# Nanobody edits at a helical surface of a DUF4180 protein

The nanobody covered a largely helical surface of a DUF4180 domain-containing protein from Pelagibacterium, where leucines and tyrosines lay among charged and polar residues. All structures and binding effects described here were predicted by computation, and none was measured in a laboratory.

Target sequence: MRHVSIGGQVIVVVDDNGLQLNDEQGALDLLGEIYGSEAEWVAIPVSRLAPDFFELRNRKAGGFFQKLTNYRMKALIVGDISEHLANSKALQDFVRECNRGGSFRFLNCLSELAGSATSP

Starting nanobody: QVQLQESGGGLVQPGGSLRLSCAASGTTEVLGLMGWYRQAPGKERELVASILSDGLADYAESVEGRFTISRDNVKNTLYLQMNSLKPEDTAMYYCRDYKRGSWGQGTQVTVSS

Predicted structure:
């Protein structure tokens, strides 16, 4: 894993390859993986998420994010999810609310954080 | 390699208390996120509680208010204080080191009149 600094925030970036992170247990595995980091934000590549993570009715994403919240970890979901968004209005609404809310953001790439608007 | 060894299980009456310990060996580093799981016969292993190295803890709803997870970072030992035990708490209890994905061998807790 590596660290980047963007907009005064230190972000721990997890590897593209590793265990799939798909629910409450996945959030705990992620928190274990990044132990030793002082970053408040973790950048999670979409490649680390199970294919059904974005099917909101299975509650996997909800459990994942709630566990991160319980441990004061904020997250950036990094990668192209346009195919999932095209197939789910609920997901579109969820992503919009996350991006507005300040604890979880969906980005195509980390460079989207360049500039003054990256702080929660 | 980190090895985890649970202890403190036993037979107890409903309403009783037990304190489980999980000793980690094979490292001098403070372990990161750790947790207690349990598995009753015929059921899947389930999370009971988890705790960060700084003491921030989270609990399953079924045990909140009755169980307390804690840790001693000098001894690399994880604890689970179990109060107000119920028959449904009967299970094999395991500890986990999340960074390495390690499990202990388990300690049996049986709550029976």
């Amino acid at each position: 894993m590596r660290h980047v600094s963007i907009g005064g925030q230190v972000i721990v970036v997890v590897d593209d390859n590793g265990l799939q992170l798909n629910d409450e247990q996945g959030a705990l595995d992620l928190l274990g993986e990044i132990y030793g980091s002082e970053a408040e934000w973790v950048a999670i590549p979409v490649s680390r998420l199970a294919p059904d993570f974005f099917e909101l009715r299975n509650r996997k994403a909800g459990g994942f994010f709630q566990k991160l919240t319980n441990y004061r970890m904020k997250a950036l979901i990094v990668g192209d999810i346009s195919e999932h968004l095209a197939n789910s209005k609920a997901l579109q609404d969820f992503v919009r609310e996350c991006n507005r809310g300040g604890s979880f953001r969906f980005l195509n790439c980390l460079s989207e954080l360049a500039g003054s608007a990256t702080s929660p | 390699q980190v090895q985890l060894q649970e202890s403190g299980g036993g037979l107890v009456q409903p309403g009783g208390s037990l304190r489980l310990s999980c000793a980690a060996s094979g490292t001098t580093e403070v372990l990161g996120l750790m947790g207690w799981y349990r598995q009753a016969p015929g059921k899947e292993r389930e999370l009971v509680a988890s705790i960060l190295s700084d003491g921030l803890a989270d609990y399953a709803e079924s045990v909140e208010g009755r169980f307390t997870i804690s840790r001693d970072n000098v001894k690399n030992t994880l604890y689970l204080q179990m109060n107000s035990l119920k028959p449904e708490d009967t299970a094999m209890y395991y500890c986990r080191d999340y960074k390495r994905g390690s499990w202990g061998q388990g300690t049996q807790v049986t709550v029976s009149s």

Residues are numbered sequentially along each chain, not by an antibody convention. On the target, Leu28, Leu31, Gly32, Tyr35 and Tyr71 offered nonpolar surface, while Gln25, Asp29, Lys67 and Asn70 offered polar partners. Each trial edited the best design so far, called the baseline, and was compared with it.

## Trial 1: L52F

With L52F in CDR2, the nanobody was predicted to bind more weakly. Both leucine and phenylalanine rested against target Tyr71, so the larger ring found no new partner. The edit was dropped.

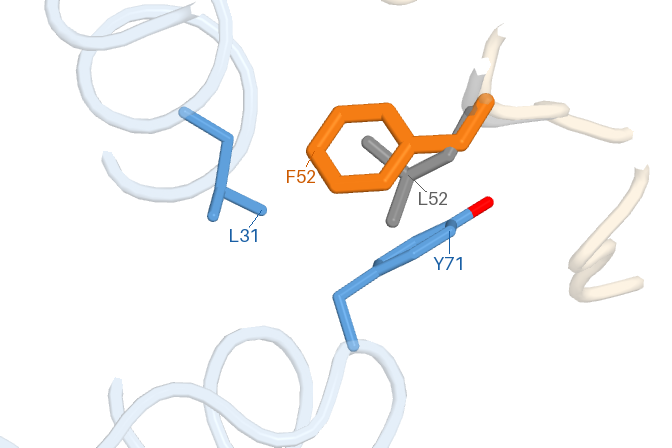
L52F is shown near target Leu31 and Tyr71, with the old side chain in gray, the new one in orange and target residues in blue. In every panel, a dashed line is a polar contact in that particular model; the text counts only contacts that most of the models share.

## Trial 2: V30W and Y98V

Combining V30W in CDR1 with Y98V in CDR3 greatly reduced predicted binding. The backbone of Val30 had hydrogen-bonded to target Tyr35, and Tyr98 had lain against target Leu28. The variant could not be placed reliably on the target and was discarded. Either added bulk at position 30 or the missing ring at 98 could have been responsible.

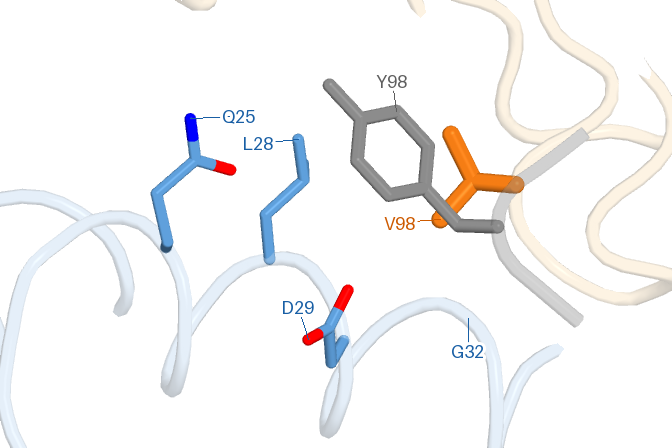
Y98V is shown with target Gln25, Leu28, Asp29 and Gly32.

## Trial 3: D58P

The predicted effect of D58P in CDR2 was strongly negative. Asp58 had formed a salt bridge with target Lys67, a hydrogen bond with Asn70 and a backbone hydrogen bond with Tyr71. Proline removes the charge and constrains the backbone, which may explain why no dependable complex emerged. Asp58 was retained.

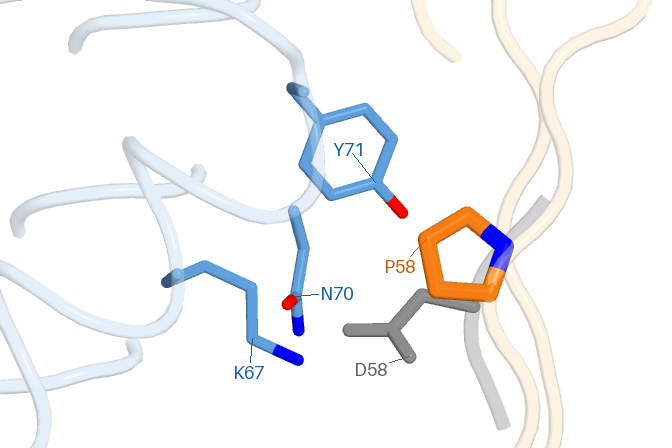
D58P is shown with target Lys67, Asn70 and Tyr71.

## Trial 4: I51W

The CDR2 edit I51W underperformed in silico and was not kept. Isoleucine and tryptophan each only grazed target Tyr71, so the contacts did not explain the decline.

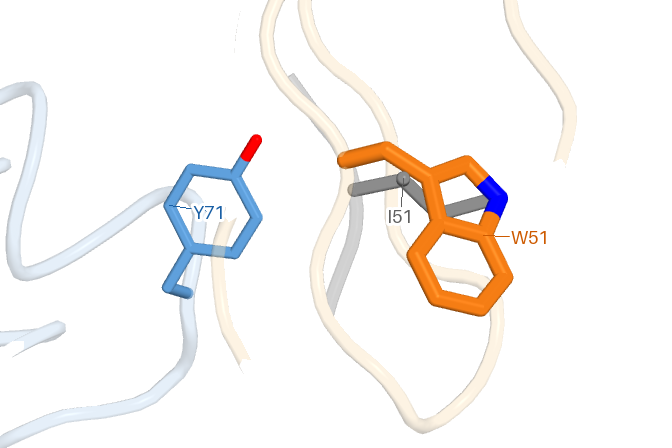
I51W is shown beside target Tyr71.

## Trial 5: L33F

L33F in CDR1 made the nanobody less likely to bind, by the model. Leu33 had nestled against target Leu28, Leu31 and Tyr71, and phenylalanine also reached Gly32. Binder Leu52 and Ser53 gained interactions with target Tyr35, but binder Lys99 lost its contact with Gly32 and its hydrogen bond to the Tyr35 backbone. The ring may have crowded CDR3, and the edit was dropped.

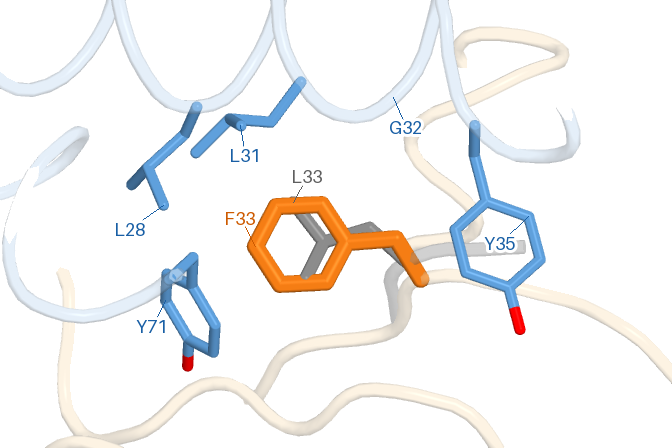
L33F is shown among target Leu28, Leu31, Gly32, Tyr35 and Tyr71.

## Trial 6: Y98D

Y98D in CDR3 sharply reduced predicted binding. Tyr98 had covered target Leu28, whereas the aspartate variant had no reliable binding geometry. Aspartate probably gave up nonpolar contact while bringing a negative charge close to target Asp29. The baseline was unchanged.

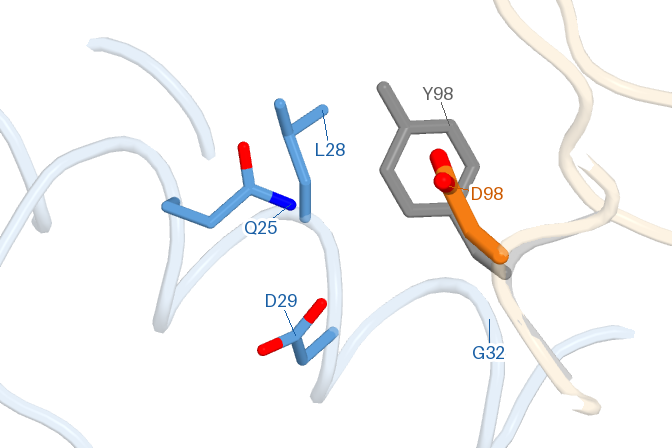
Y98D is shown with target Gln25, Leu28, Asp29 and Gly32.

## Trial 7: D58N

With D58N in CDR2, the nanobody was predicted to bind far more weakly. Its position on the target became uncertain, and the edit was rejected. Asparagine resembles aspartate in size and can still form hydrogen bonds, but it cannot make the salt bridge to target Lys67. This suggested that the charge itself mattered.

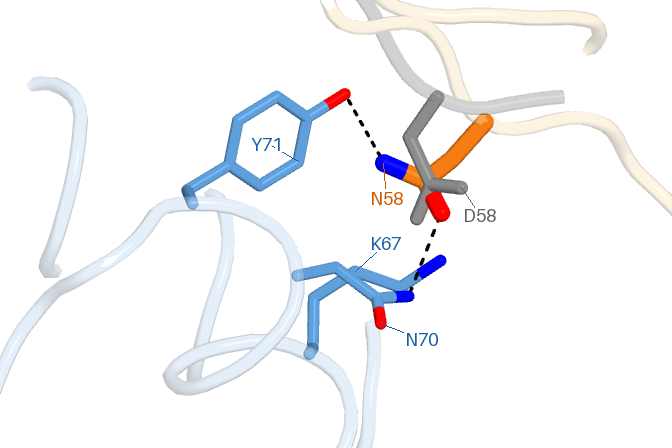
D58N is shown with target Lys67, Asn70 and Tyr71.

## Trial 8: L33W

The CDR1 edit L33W underperformed by a wide margin in silico and was discarded. No trustworthy complex was obtained. The space that leucine had filled among target Leu28, Leu31 and Tyr71 was probably too small for an indole ring, in keeping with the milder penalty for phenylalanine.

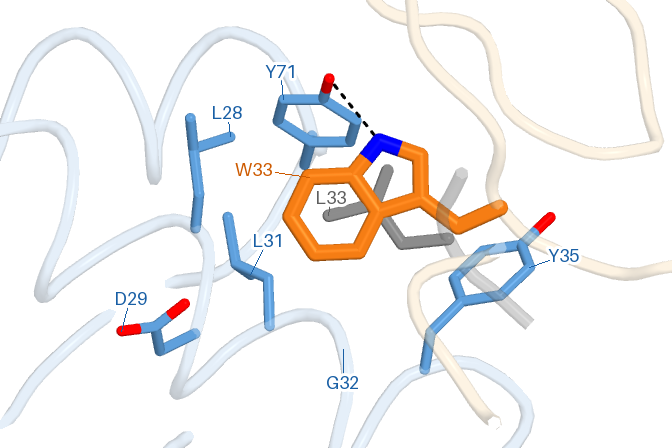
L33W is shown among target Leu28, Asp29, Leu31, Gly32, Tyr35 and Tyr71.

## Trial 9: L33Y and Y98K

Together, L33Y in CDR1 and Y98K in CDR3 had a strongly negative predicted effect. Both original residues had touched target Leu28, and the variant could not be positioned with confidence. The result fitted the other aromatic edits at position 33, although lysine's share could not be separated. Neither edit was kept.

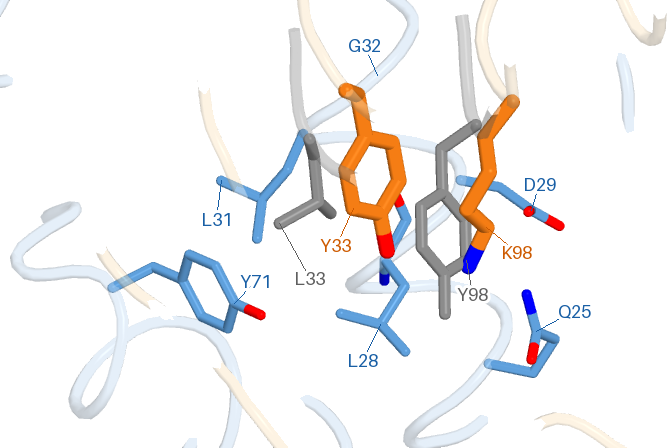
L33Y and Y98K are shown with target Gln25, Leu28, Asp29, Leu31, Gly32 and Tyr71.

## Trial 10: S53V and R96Y

S53V in CDR2 with R96Y in CDR3 left the nanobody much less likely to bind, by the model. Ser53 had sat against target Tyr35, which valine scarcely reached. Arg96 had formed a salt bridge with target Asp29, whereas tyrosine found no lasting partner. Binder Leu33 also lost contact with target Tyr71, and binder Lys99 with Gly32, although binder Asp58 gained packing against Lys67. The broken salt bridge was a plausible cause but was not tested alone. Both edits were dropped.

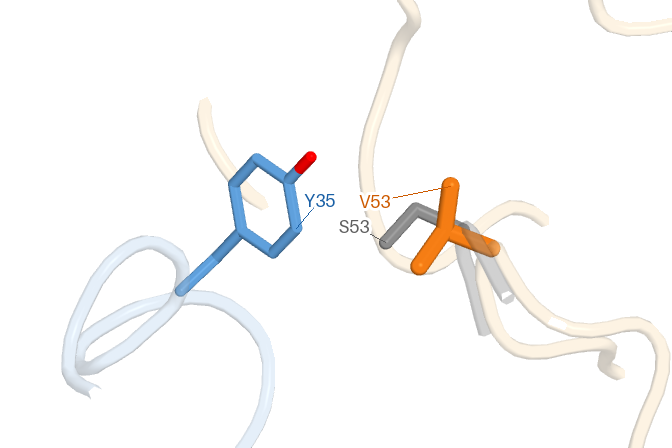
S53V is shown beside target Tyr35.

## Trial 11: L31F and S53R

Pairing L31F in CDR1 with S53R in CDR2 reduced predicted binding. Binder residue 31 only brushed target Tyr35 before and after. Arg53 kept serine's contact with that tyrosine and added a hydrogen bond, but binder Lys99 lost its hold on target Gly32 and the Tyr35 backbone. The new bond apparently did not offset the losses, and the starting design remained the baseline.

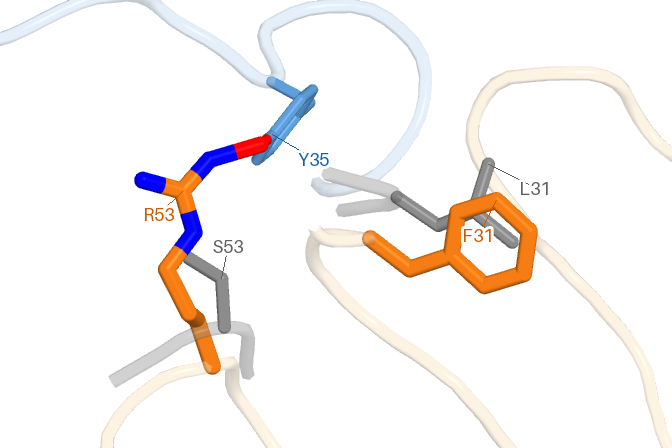
S53R and L31F are shown around target Tyr35.

## Trial 12: L33I

With L33I in CDR1, the nanobody was predicted to bind more tightly and became the baseline. Isoleucine retained contact with target Leu31 and Tyr71 but not Leu28, so the contacts alone did not explain the gain. It matches leucine in size while branching nearer the backbone, a shape that may have suited the site better.

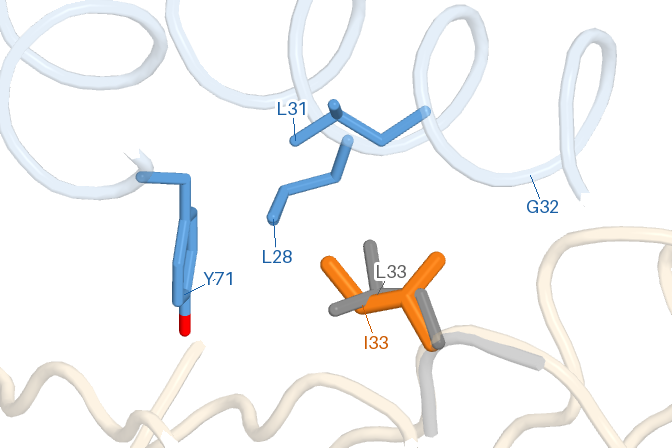
L33I is shown among target Leu28, Leu31, Gly32 and Tyr71.

## Trial 13: G32W and L56H

Adding G32W in CDR1 and L56H in CDR2 greatly reduced predicted binding. Binder Gly32 had made marginal contact with target Tyr35, and Leu56 had leaned on target Tyr71. The variant had no well-defined placement and was discarded. Tryptophan might have distorted CDR1, or the more polar histidine might have weakened packing.

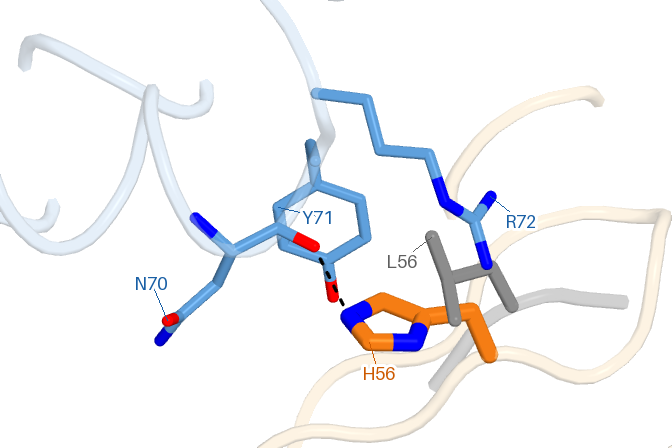
L56H is shown with target Asn70, Tyr71 and Arg72.

## Trial 14: Y98H

The CDR3 edit Y98H outperformed the baseline in silico and was carried forward alongside L33I. Histidine preserved tyrosine's contact with target Leu28 and added packing and a hydrogen bond with Asp29. Binder Ile33, Ser50 and Arg96 gained packing against target Leu28, Tyr71 and Gln25, respectively. Hydrogen bonds from binder Tyr37 to Gln25 and from binder Lys99 to the Tyr35 backbone were lost. A compact, polar ring probably suited this boundary between a leucine and an acidic residue.

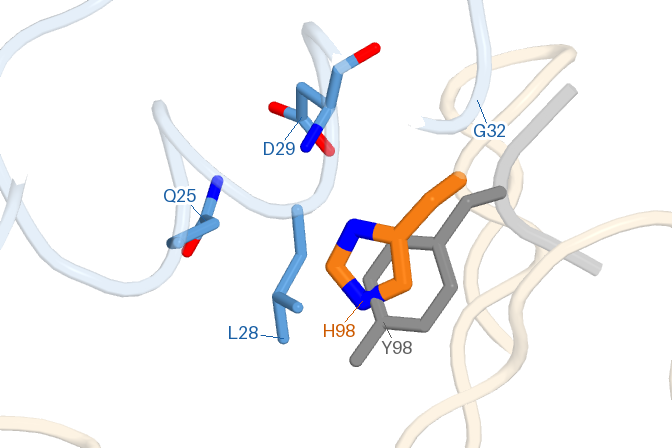
Y98H is shown with target Gln25, Leu28, Asp29 and Gly32.

## Trial 15: I51F and K99R

The predicted effect of I51F in CDR2 with K99R in CDR3 was negative, and neither was kept. Residue 51 stayed at the fringe of target Tyr71, and arginine met target Gly32 and Tyr35 as lysine had. The contacts offered no explanation, although the result echoed that of I51W.

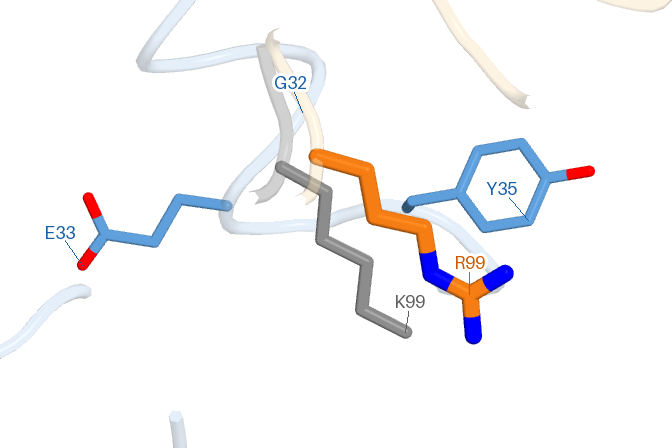
K99R is shown with target Gly32, Glu33 and Tyr35.

## Trial 16: L52D and K99V

L52D in CDR2 together with K99V in CDR3 improved predicted binding, and both were kept. Like the residues they replaced, Asp52 lay against target Tyr71 and Val99 against target Gly32 and Tyr35. Binder Leu56 gained a backbone hydrogen bond with Tyr71 as Asp58 lost its own, and binder Arg96 lost contact with target Gln25. Valine may have supplied the same packing with less flexibility than lysine, but neither edit could be credited separately.

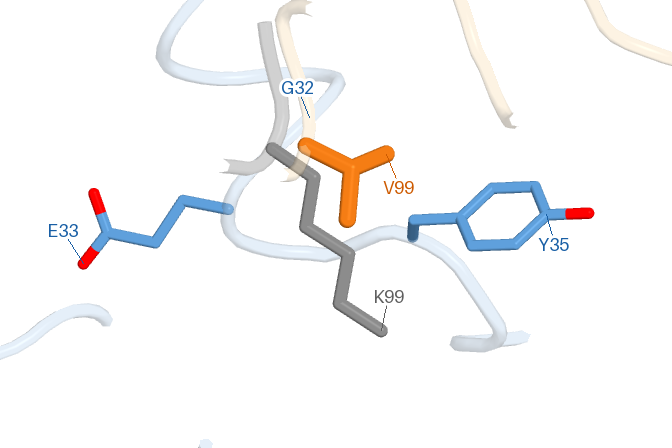
K99V is shown with target Gly32, Glu33 and Tyr35.

## The design with L33I, L52D, Y98H and K99V

The best design overall carried L33I, L52D, Y98H and K99V. It was predicted to bind far more tightly than the starting nanobody, and its interface was modelled with confidence.

Final sequence: QVQLQESGGGLVQPGGSLRLSCAASGTTEVLGIMGWYRQAPGKERELVASIDSDGLADYAESVEGRFTISRDNVKNTLYLQMNSLKPEDTAMYYCRDHVRGSWGQGTQVTVSS

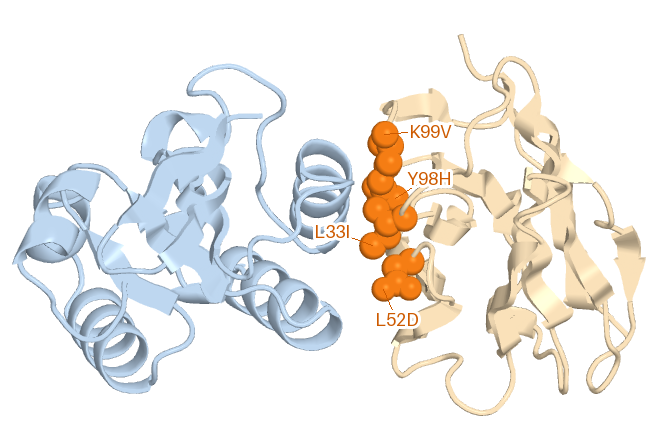
The whole final complex is shown with the target in pale blue, the binder in pale orange and the side chains that differ from the start as orange spheres.

## What the predictions favored

The predictions favored a medium-sized aliphatic residue at binder position 33, with isoleucine the best tried, against target Leu28, Leu31 and Tyr71. CDR2 surrounded target Tyr71 through Ser50, Ile51, Asp52, Leu56 and Asp58, while binder Ser53 and Val99 met target Tyr35. Framework residues Tyr37, Leu47 and Trp103, which were never edited, covered the area around target Glu24, Gln25 and Leu28.

Around this nonpolar patch, the model favored complementary polar groups: a negative charge at binder position 58 facing target Lys67, and histidine at 98 spanning target Leu28 and Asp29. Arginine at 96, also paired with Asp29, probably helped. Aspartate at 52 and valine at 99 were supported only as a pair.

The predictions argued against aromatic side chains at binder positions 33, 51 and 52, removal of the charge at 58, and aspartate at 98. Overall, they favored close fit and matched charges over added bulk.